# Substitutions in an antibody Fv against a lactococcin 972 family bacteriocin

The surface covered by the binder consisted mostly of loops, one carrying a tyrosine, two prolines and a glutamate, and another a proline, an asparagine and a leucine. Hydrophobic side chains from nearby strands completed the patch. It belonged to a lactococcin 972 family bacteriocin from Erysipelotrichaceae, of which the sequence shown may be one domain. All structures and binding effects described here were computed, and none was measured.

Target: MKKSIKLKALFCGMMFAATLATSSMVSAATQYPPEGGVWNYGINLSGSYSAYLHPNLYHGSTVNHNGNKYASQAPAGSWSNALARGIYAGCAFYYNI

Starting Fv: VH: EVQLQESGPSLVKPSQTLSLTCSVTGDSITHGYWSWIRKFPGNKLEYMGYIIHSGRTIYHPSLKSRISITRDTSKNQHYLQLSSVTTEDTATYYCANGMMDYWGEGTLVTVSA VL: DIVLTQSPATLSVTPGDSVSLSCRASQSVKMFLHWYQQKSHESPRLLIKYAKVLHSGIPSRFSGSGSGTDFTLSINSVETEDFGMYFCQQSWGTPYTFGGGTKLEIK

The two are predicted to dock like this:
Amino acid sequence: MKKSIKLKALFCGMMFAATLATSSMVSAATQYPPEGGVWNYGINLSGSYSAYLHPNLYHGSTVNHNGNKYASQAPAGSWSNALARGIYAGCAFYYNI
Amino acid sequence: EVQLQESGPSLVKPSQTLSLTCSVTGDSITHGYWSWIRKFPGNKLEYMGYIIHSGRTIYHPSLKSRISITRDTSKNQHYLQLSSVTTEDTATYYCANGMMDYWGEGTLVTVSA
Amino acid sequence: DIVLTQSPATLSVTPGDSVSLSCRASQSVKMFLHWYQQKSHESPRLLIKYAKVLHSGIPSRFSGSGSGTDFTLSINSVETEDFGMYFCQQSWGTPYTFGGGTKLEIK
């Protein structure tokens, strides 16, 4: 059974969204958010993922598929890794701090 | 296009508080984070600290007892205060956004009795 | 504090030369190493972010490499507008720190 973890609104955390148009089983994007860090999201062989690394702040990332949220949070210096396992289309991708 | 401009006094006496303003246009200071950096004589750069979108601050540990970074979101400005200055605080002060891809012009502040 | 050591301190070259500037960190900063140029009477200008990513609007003759503790900024065929100071900066550990700089000057 997988935990559904709600995205935490940290004291002043903000959710930021992107939508990746999918045309294949493997698709990836990298962004360098204005809040800092590195945000990788897309589709890999395991499913749809959203991964975020902020070196200095508590942070998180999320994949949303039809209202089902797959979220991950991490302390500074560690990757958050959200995975909607086995889902390869129709996802929205987020990061937060 | 994001633009930043520092303003404040160019001369401050020892033991006083240095106060500078960074005025930002072209983006909201409620996005990302906003930094103060200073350049000492001899081309030495020091990252002083930043204020993030929530209003929280992170400071260089050596400055923590003397530094304050604050903001006024209605004016789209953020501020540096550095208390109990000495001649060693003489530097050119810059504000920048968090990614430091936009910098102000810099303002020279001289601390002299 | 993470110390960034830049070498050489000064590099004298003729336009058209290709050069490499070194930045070494006292401990790993992963890919969180950035390069700036500062010309006389100007503010610093971001060139390379996250060790290797060319910043928007920066000419492709600039490139970055390395990870962890050993990083290089390369300029292929130096142009006259490239002379000035170059600084590395790390954003992995707090406080953020800068290197001491490399001056690129005309021979």
């Amino acid at each position: 059974m997988k935990k559904s973890i709600k995205l935490k609104a940290l004291f002043c955390g903000m959710m930021f969204a992107a939508t990746l148009a999918t045309s294949s089983m493997v698709s990836a994007a990298t962004q360098y958010p204005p809040e800092g860090g590195v945000w990788n999201y897309g589709i890999n062989l395991s499913g749809s993922y959203s991964a975020y690394l902020h070196p200095n702040l508590y942070h998180g990332s999320t994949v949303n598929h039809n209202g089902n949220k797959y979220a991950s949070q991490a302390p500074a210096g560690s990757w958050s890794n959200a995975l909607a396992r086995g889902i390869y289309a129709g996802c929205a991708f987020y990061y937060n701090i | 296009e994001v633009q930043l401009q520092e303003s404040g006094p160019s001369l401050v006496k020892p033991s006083q508080t240095l106060s500078l303003t960074c005025s930002v246009t072209g983006d909201s200071i409620t996005h990302g984070y906003w930094s103060w950096i200073r350049k000492f004589p001899g081309n030495k750069l020091e990252y002083m600290g930043y204020i993030i979108h929530s209003g929280r601050t992170i400071y260089h540990p050596s400055l923590k007892s003397r530094i304050s970074i604050t903001r006024d979101t209605s004016k789209n400005q953020h501020y540096l205060q550095l208390s109990s200055v000495t001649t060693e605080d003489t530097a050119t002060y810059y504000c920048a956004n968090g990614m430091m891809d936009y910098w102000g012009e810099g303002t020279l502040v001289t601390v002299s009795a | 504090d993470i110390v960034l050591t830049q070498s050489p301190a000064t590099l004298s070259v003729t336009p058209g030369d290709s050069v490499s500037l070194s930045c070494r960190a006292s401990q790993s900063v992963k890919m969180f190493l950035h390069w700036y140029q500062q010309k006389s009477h100007e503010s610093p200008r971001l060139l390379i972010k996250y060790a290797k990513v060319l910043h928007s609007g920066i000419p492709s003759r600039f490139s970055g490499s390395g990870s962890g503790t050993d990083f290089t900024l390369s300029i292929n065929s130096v142009e006259t507008e490239d002379f000035g100071m170059y600084f590395c900066q790390q954003s992995w550990g707090t406080p953020y720190t800068f290197g001491g700089g490399t001056k690129l000057e005309i021979k």

H: marks the binder's heavy chain and L: its light chain, while target residues have no prefix. Numbering is sequential along each chain and follows no antibody scheme.

Initially, the heavy chain touched P34, E35 and L57, as well as M14 and I97. The light chain covered Y32, G37, V38, L53, P55, N56 and G77. Each step was made on the running best and compared with it.

## Step 1: H:Y33→E

H:Y33→E was predicted to be severely damaging. The CDR-H1 tyrosine had rested against E35, and with glutamate in its place the complex could not be modelled reliably. Repulsion between neighbouring carboxylates was a plausible cause. The starting design remained the running best.

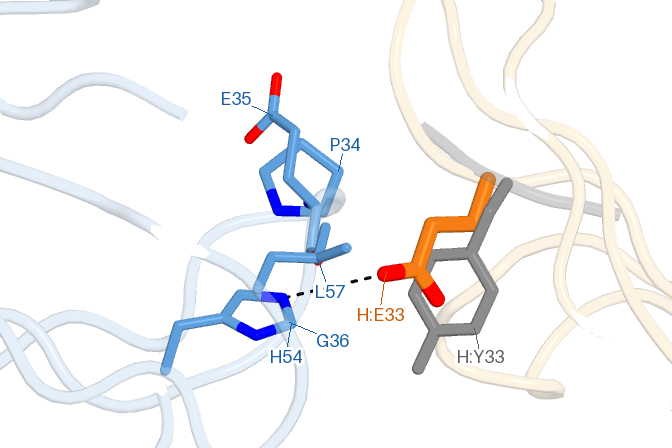
H:Y33→E near P34, E35, G36, H54 and L57, with the old side chain in gray, the new one in orange and target residues in blue. These views use one predicted model apiece and draw its polar contacts as dashes; the text follows the consensus of the predictions, so the two can differ.

## Step 2: H:Y33→L/L:T94→I

The pair H:Y33→L/L:T94→I was predicted to be advantageous and became the running best. Leucine preserved the contact with E35. In CDR-L3, threonine had only grazed N56, whereas the larger isoleucine packed against it. Closer packing there may have helped, but the two contributions could not be separated.

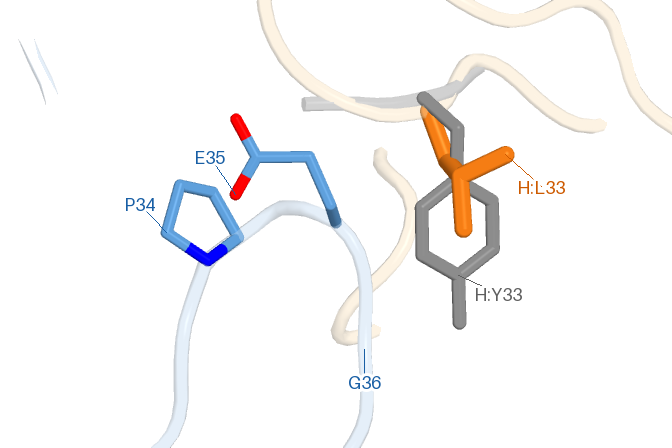
H:Y33→L with P34, E35 and G36, the old binder overlaid on the new pose.

## Step 3: L:F32→T

L:F32→T was predicted to be tolerated, with no gain. The CDR-L1 phenylalanine had spanned G37, V38, L53 and P55, while the small threonine met Y32 in a shifted pose. L:Y50 lost its hold on G37 and V38, and L:V53 left Y32. In exchange, H:L33 reached P34, L:M31 reached Y32, and H:Y50 hydrogen-bonded to the E35 backbone. These gains apparently offset the losses. Phenylalanine was kept.

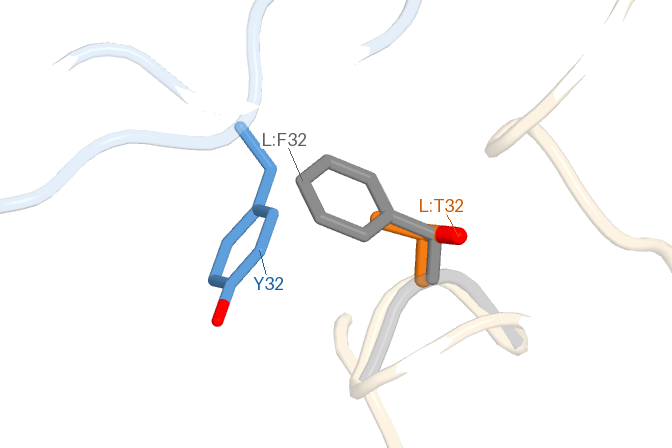
L:F32→T with Y32, the old binder overlaid on the new pose.

## Step 4: H:S54→Y/L:Y50→W

Together, H:S54→Y/L:Y50→W were predicted to be highly damaging and were discarded. Position H:54 in CDR-H2 went from no stable contact to brushing I97. In CDR-L2, L:Y50 had packed against Y32 and V38 and hydrogen-bonded to the G37 backbone. Tryptophan, bulkier and lacking the hydroxyl, kept only Y32, and L:V53 lost its contact with that residue. These losses suggested a poor fit at L:50, although the heavy-chain change may have contributed.

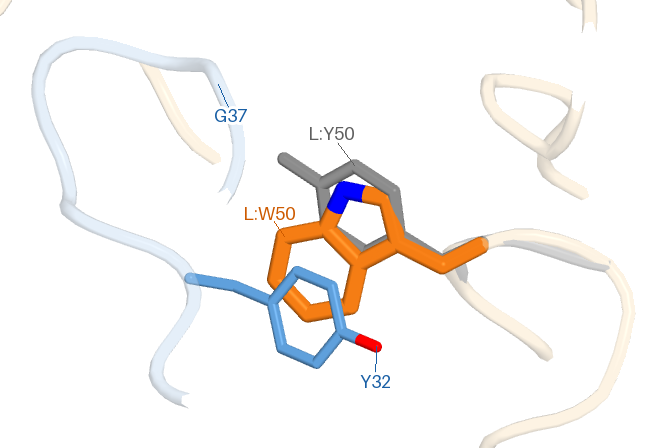
L:Y50→W with Y32 and G37, the old binder overlaid on the new pose.

## Step 5: H:G55→S/L:F32→T

H:G55→S/L:F32→T was predicted to be strongly damaging, leaving the running best unchanged. Threonine again traded the phenylalanine's contacts for Y32 in a shifted pose, and L:Y50 now hydrogen-bonded to the backbone of Y32 instead of G37. Since L:F32→T alone had been tolerated, the evidence pointed to H:G55→S, at least in this combination. Neither residue at H:55 had a stable target contact. CDR-H2 may have needed a backbone conformation that glycine adopts more easily.

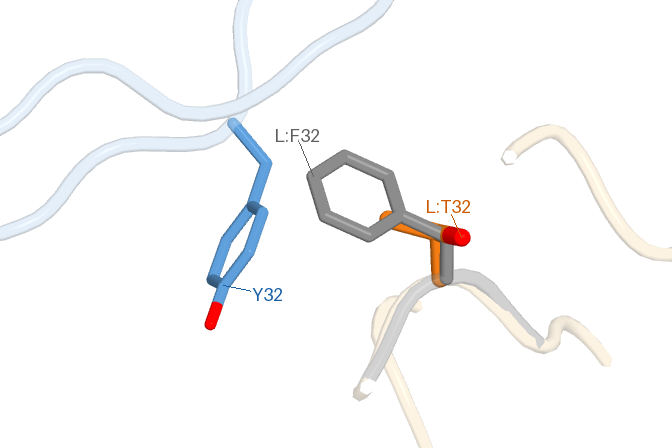
L:F32→T from the paired substitution, with Y32 and the old binder overlaid on the new pose.

## Step 6: H:I52→L/H:M99→Q

H:I52→L/H:M99→Q was predicted to be advantageous, and both substitutions were carried forward. In CDR-H2, isoleucine had packed against L57, whereas leucine met E35. In CDR-H3, methionine had only skimmed Y32, P33 and P34, but the glutamine amide hydrogen-bonded to the Y32 backbone. A backbone-to-backbone hydrogen bond also appeared between H:L33 and P34. Engaging this loop's exposed backbone may have explained the gain, though neither substitution was tested alone.

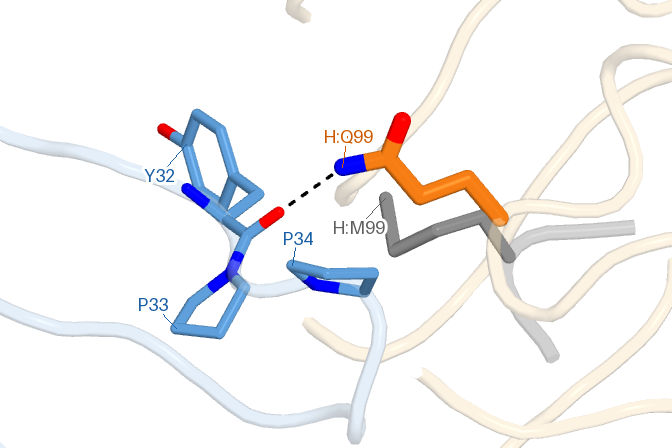
H:M99→Q with Y32, P33 and P34.

## Step 7: L:I94→Q

On its own, L:I94→Q was predicted to be damaging, so isoleucine stayed. Both side chains packed against N56, and the contacts offered no clear explanation. Glutamine may have paid the cost of burying a polar amide without gaining a hydrogen bond.

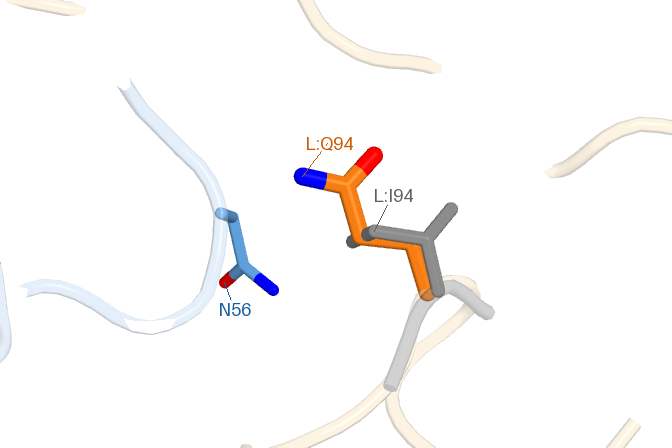
L:I94→Q beside N56.

## Step 8: H:L33→R

The single substitution H:L33→R was predicted to be advantageous and gave the new running best. Arginine still packed against E35, although the backbone hydrogen bond to P34 was no longer seen. A positive charge near E35 was a likely benefit, consistent with the opposite result for glutamate in step 1. This remained an inference, as no salt bridge was identified.

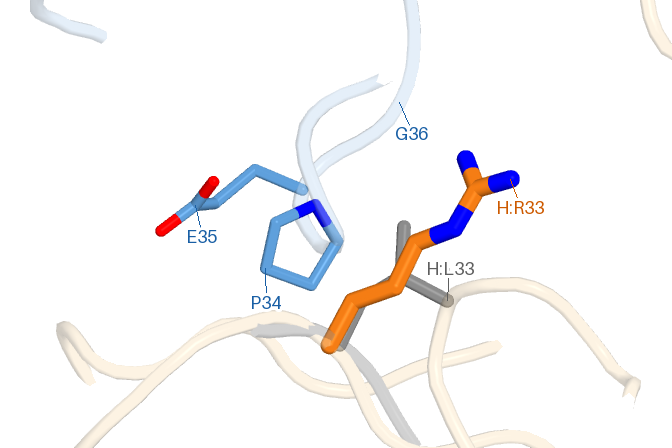
H:L33→R with P34, E35 and G36.

## Step 9: H:R33→T/L:Y50→R

The combination H:R33→T/L:Y50→R was predicted to be severely damaging and was dropped. It removed both the arginine beside E35 and the tyrosine that engaged Y32, G37 and V38. No reliable pose emerged, so the new contacts could not be read, and either change could have been responsible.

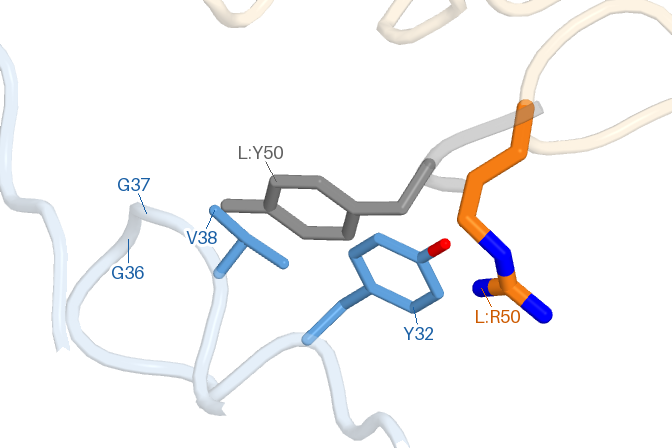
L:Y50→R near Y32, G36, G37 and V38.

## Step 10: L:S91→G/L:I94→L

L:S91→G/L:I94→L was predicted to be tolerated but did not displace the running best. Glycine, like serine, lay at the fringe of P55 and N56, and leucine took over the packing against N56. Elsewhere, L:K49 gained contact with Y32 while H:R56 lost L57. Alongside step 7, this suggested that nonpolar character mattered more at L:94 than exact branching.

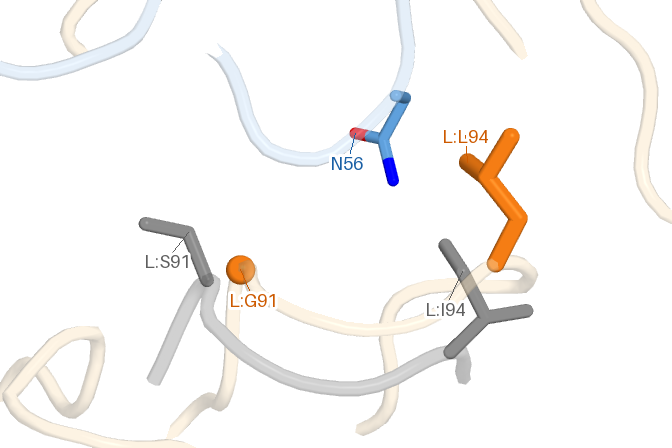
L:S91→G/L:I94→L with N56.

## Step 11: H:G32→K/L:Y50→Q

H:G32→K/L:Y50→Q was predicted to be highly damaging and was not kept. The CDR-H1 glycine had hydrogen-bonded to E35 through its backbone, whereas lysine packed against P34. Glutamine at L:50 still touched Y32 and V38 but lacked the bond to G37. H:R33 gained a hydrogen bond to the E35 backbone, H:Q99 met P34 and L:K49 met Y32, yet these additions evidently did not compensate. Either lost hydrogen bond, or the missing aromatic ring, could have mattered.

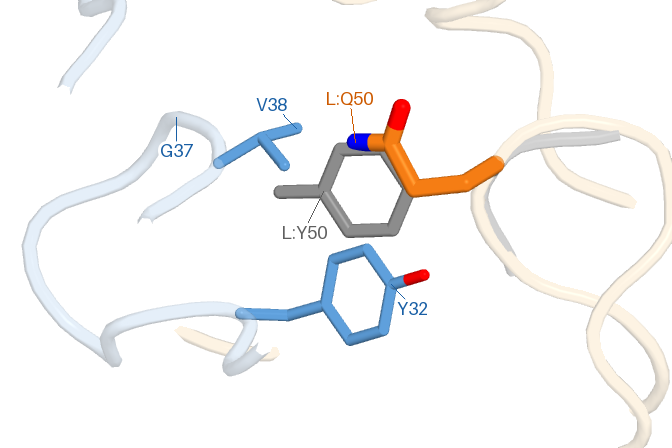
L:Y50→Q with Y32, G37 and V38, the old binder overlaid on the new pose.

## Step 12: H:D101→S

H:D101→S was predicted to be tolerated, leaving binding about the same. Neither side chain at this CDR-H3 position had a lasting contact with the target. H:H53 picked up G13 and M14 without evident benefit, and aspartate was retained.

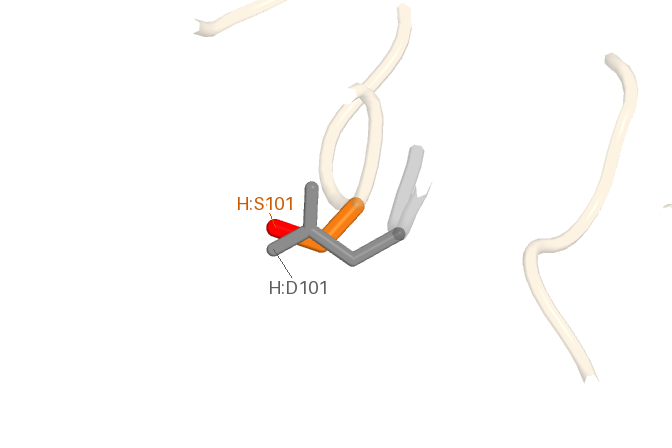
H:D101→S, with no target residue close enough to be drawn.

## Step 13: H:R33→H

H:R33→H was predicted to be damaging, and arginine stayed. Histidine kept the packing against E35 and added hydrogen bonds to the backbones of P34 and E35, so the contacts alone would have suggested a gain. Because histidine is shorter and mostly uncharged at neutral pH, the result supported the inference that arginine's charge or reach mattered more.

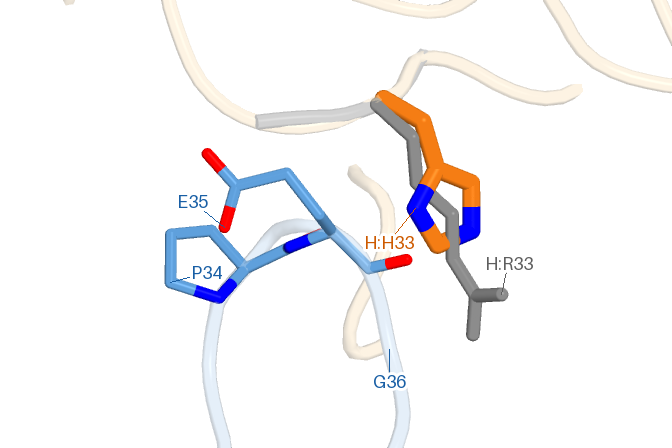
H:R33→H with P34, E35 and G36.

## Step 14: H:H31→F

With H:H31→F, predicted to be tolerated, the running best again stood. Neither ring at this CDR-H1 position engaged the target consistently, so the added hydrophobicity apparently found no partner. H:R33 hydrogen-bonded to the E35 backbone and L:K49 touched Y32, with no net advantage.

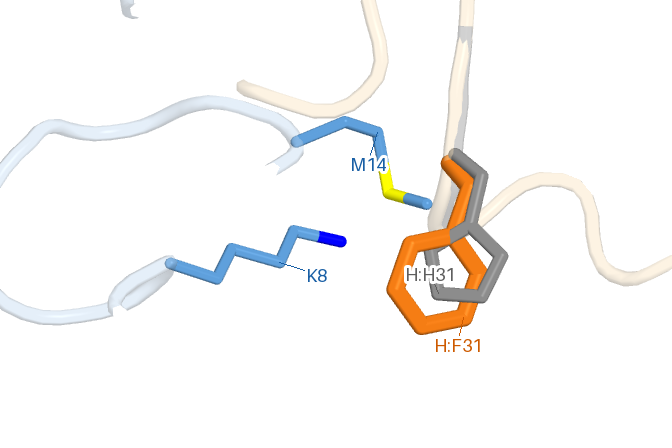
H:H31→F with K8 and M14, the old binder overlaid on the new pose.

## Step 15: H:R33→I/H:R56→Y

H:R33→I/H:R56→Y was predicted to be strongly damaging and was discarded. Isoleucine still packed against E35, and tyrosine replaced the CDR-H2 arginine against L57, so the contacts did not explain the drop. Removing both positive charges may have weakened attraction to the region around E35, but their shares were unknown.

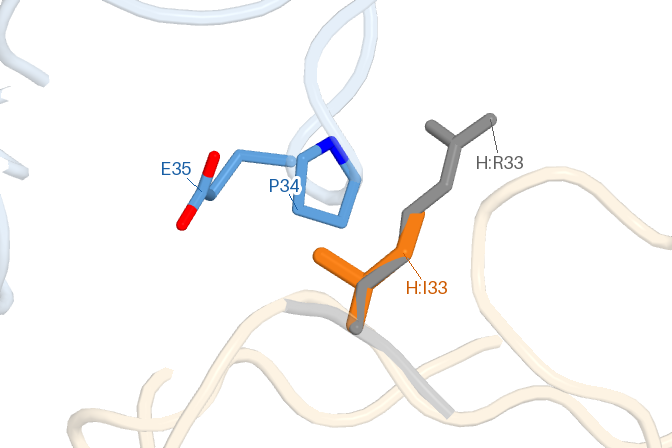
H:R33→I with P34 and E35, the old binder overlaid on the new pose.

## The overall best design

The best design came from step 8 and carried H:Y33→R/H:I52→L/H:M99→Q/L:T94→I relative to the start. It was predicted to bind far better than the starting Fv, and its interface was modelled with confidence.

Final Fv: VH: EVQLQESGPSLVKPSQTLSLTCSVTGDSITHGRWSWIRKFPGNKLEYMGYILHSGRTIYHPSLKSRISITRDTSKNQHYLQLSSVTTEDTATYYCANGQMDYWGEGTLVTVSA VL: DIVLTQSPATLSVTPGDSVSLSCRASQSVKMFLHWYQQKSHESPRLLIKYAKVLHSGIPSRFSGSGSGTDFTLSINSVETEDFGMYFCQQSWGIPYTFGGGTKLEIK

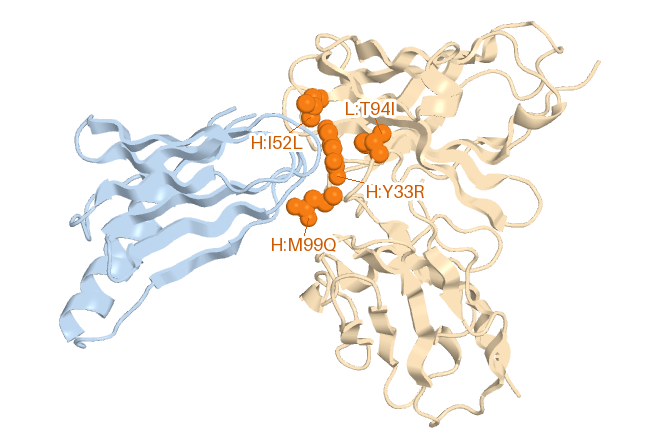
The final complex, with the target in pale blue, the binder in pale orange and side chains that differ from the start as orange spheres.

## What this target wants from a binder

Around E35, the predictions favored arginine at H:33, with H:G32 supplying a backbone hydrogen bond and H:L52 and H:H53 packing alongside. They also favored H:Q99, whose amide reached the Y32 backbone, although it arrived together with H:L52. L57 was covered by H:L52, H:R56 and H:I58.

On the light chain, they favored tyrosine at L:50, which combined packing against Y32 and V38 with a hydrogen bond to G37. Every design lacking it fared much worse, though each carried a second substitution. N56 was best served by a nonpolar side chain at L:94, isoleucine or probably leucine, beside hydrogen bonds from L:Y96 and the L:W92 backbone, neither of which was varied. L:F32 covered the hydrophobic patch but could give way to threonine with a change of pose.

The predictions argued against an acidic residue at H:33, histidine in place of its arginine, and glutamine at L:94. On evidence from paired substitutions, they also discouraged replacing H:G32 or H:G55, or removing the arginines at H:33 and H:56 together. The changes tried at H:31 and H:101, which lacked stable target contacts, offered no predicted gain.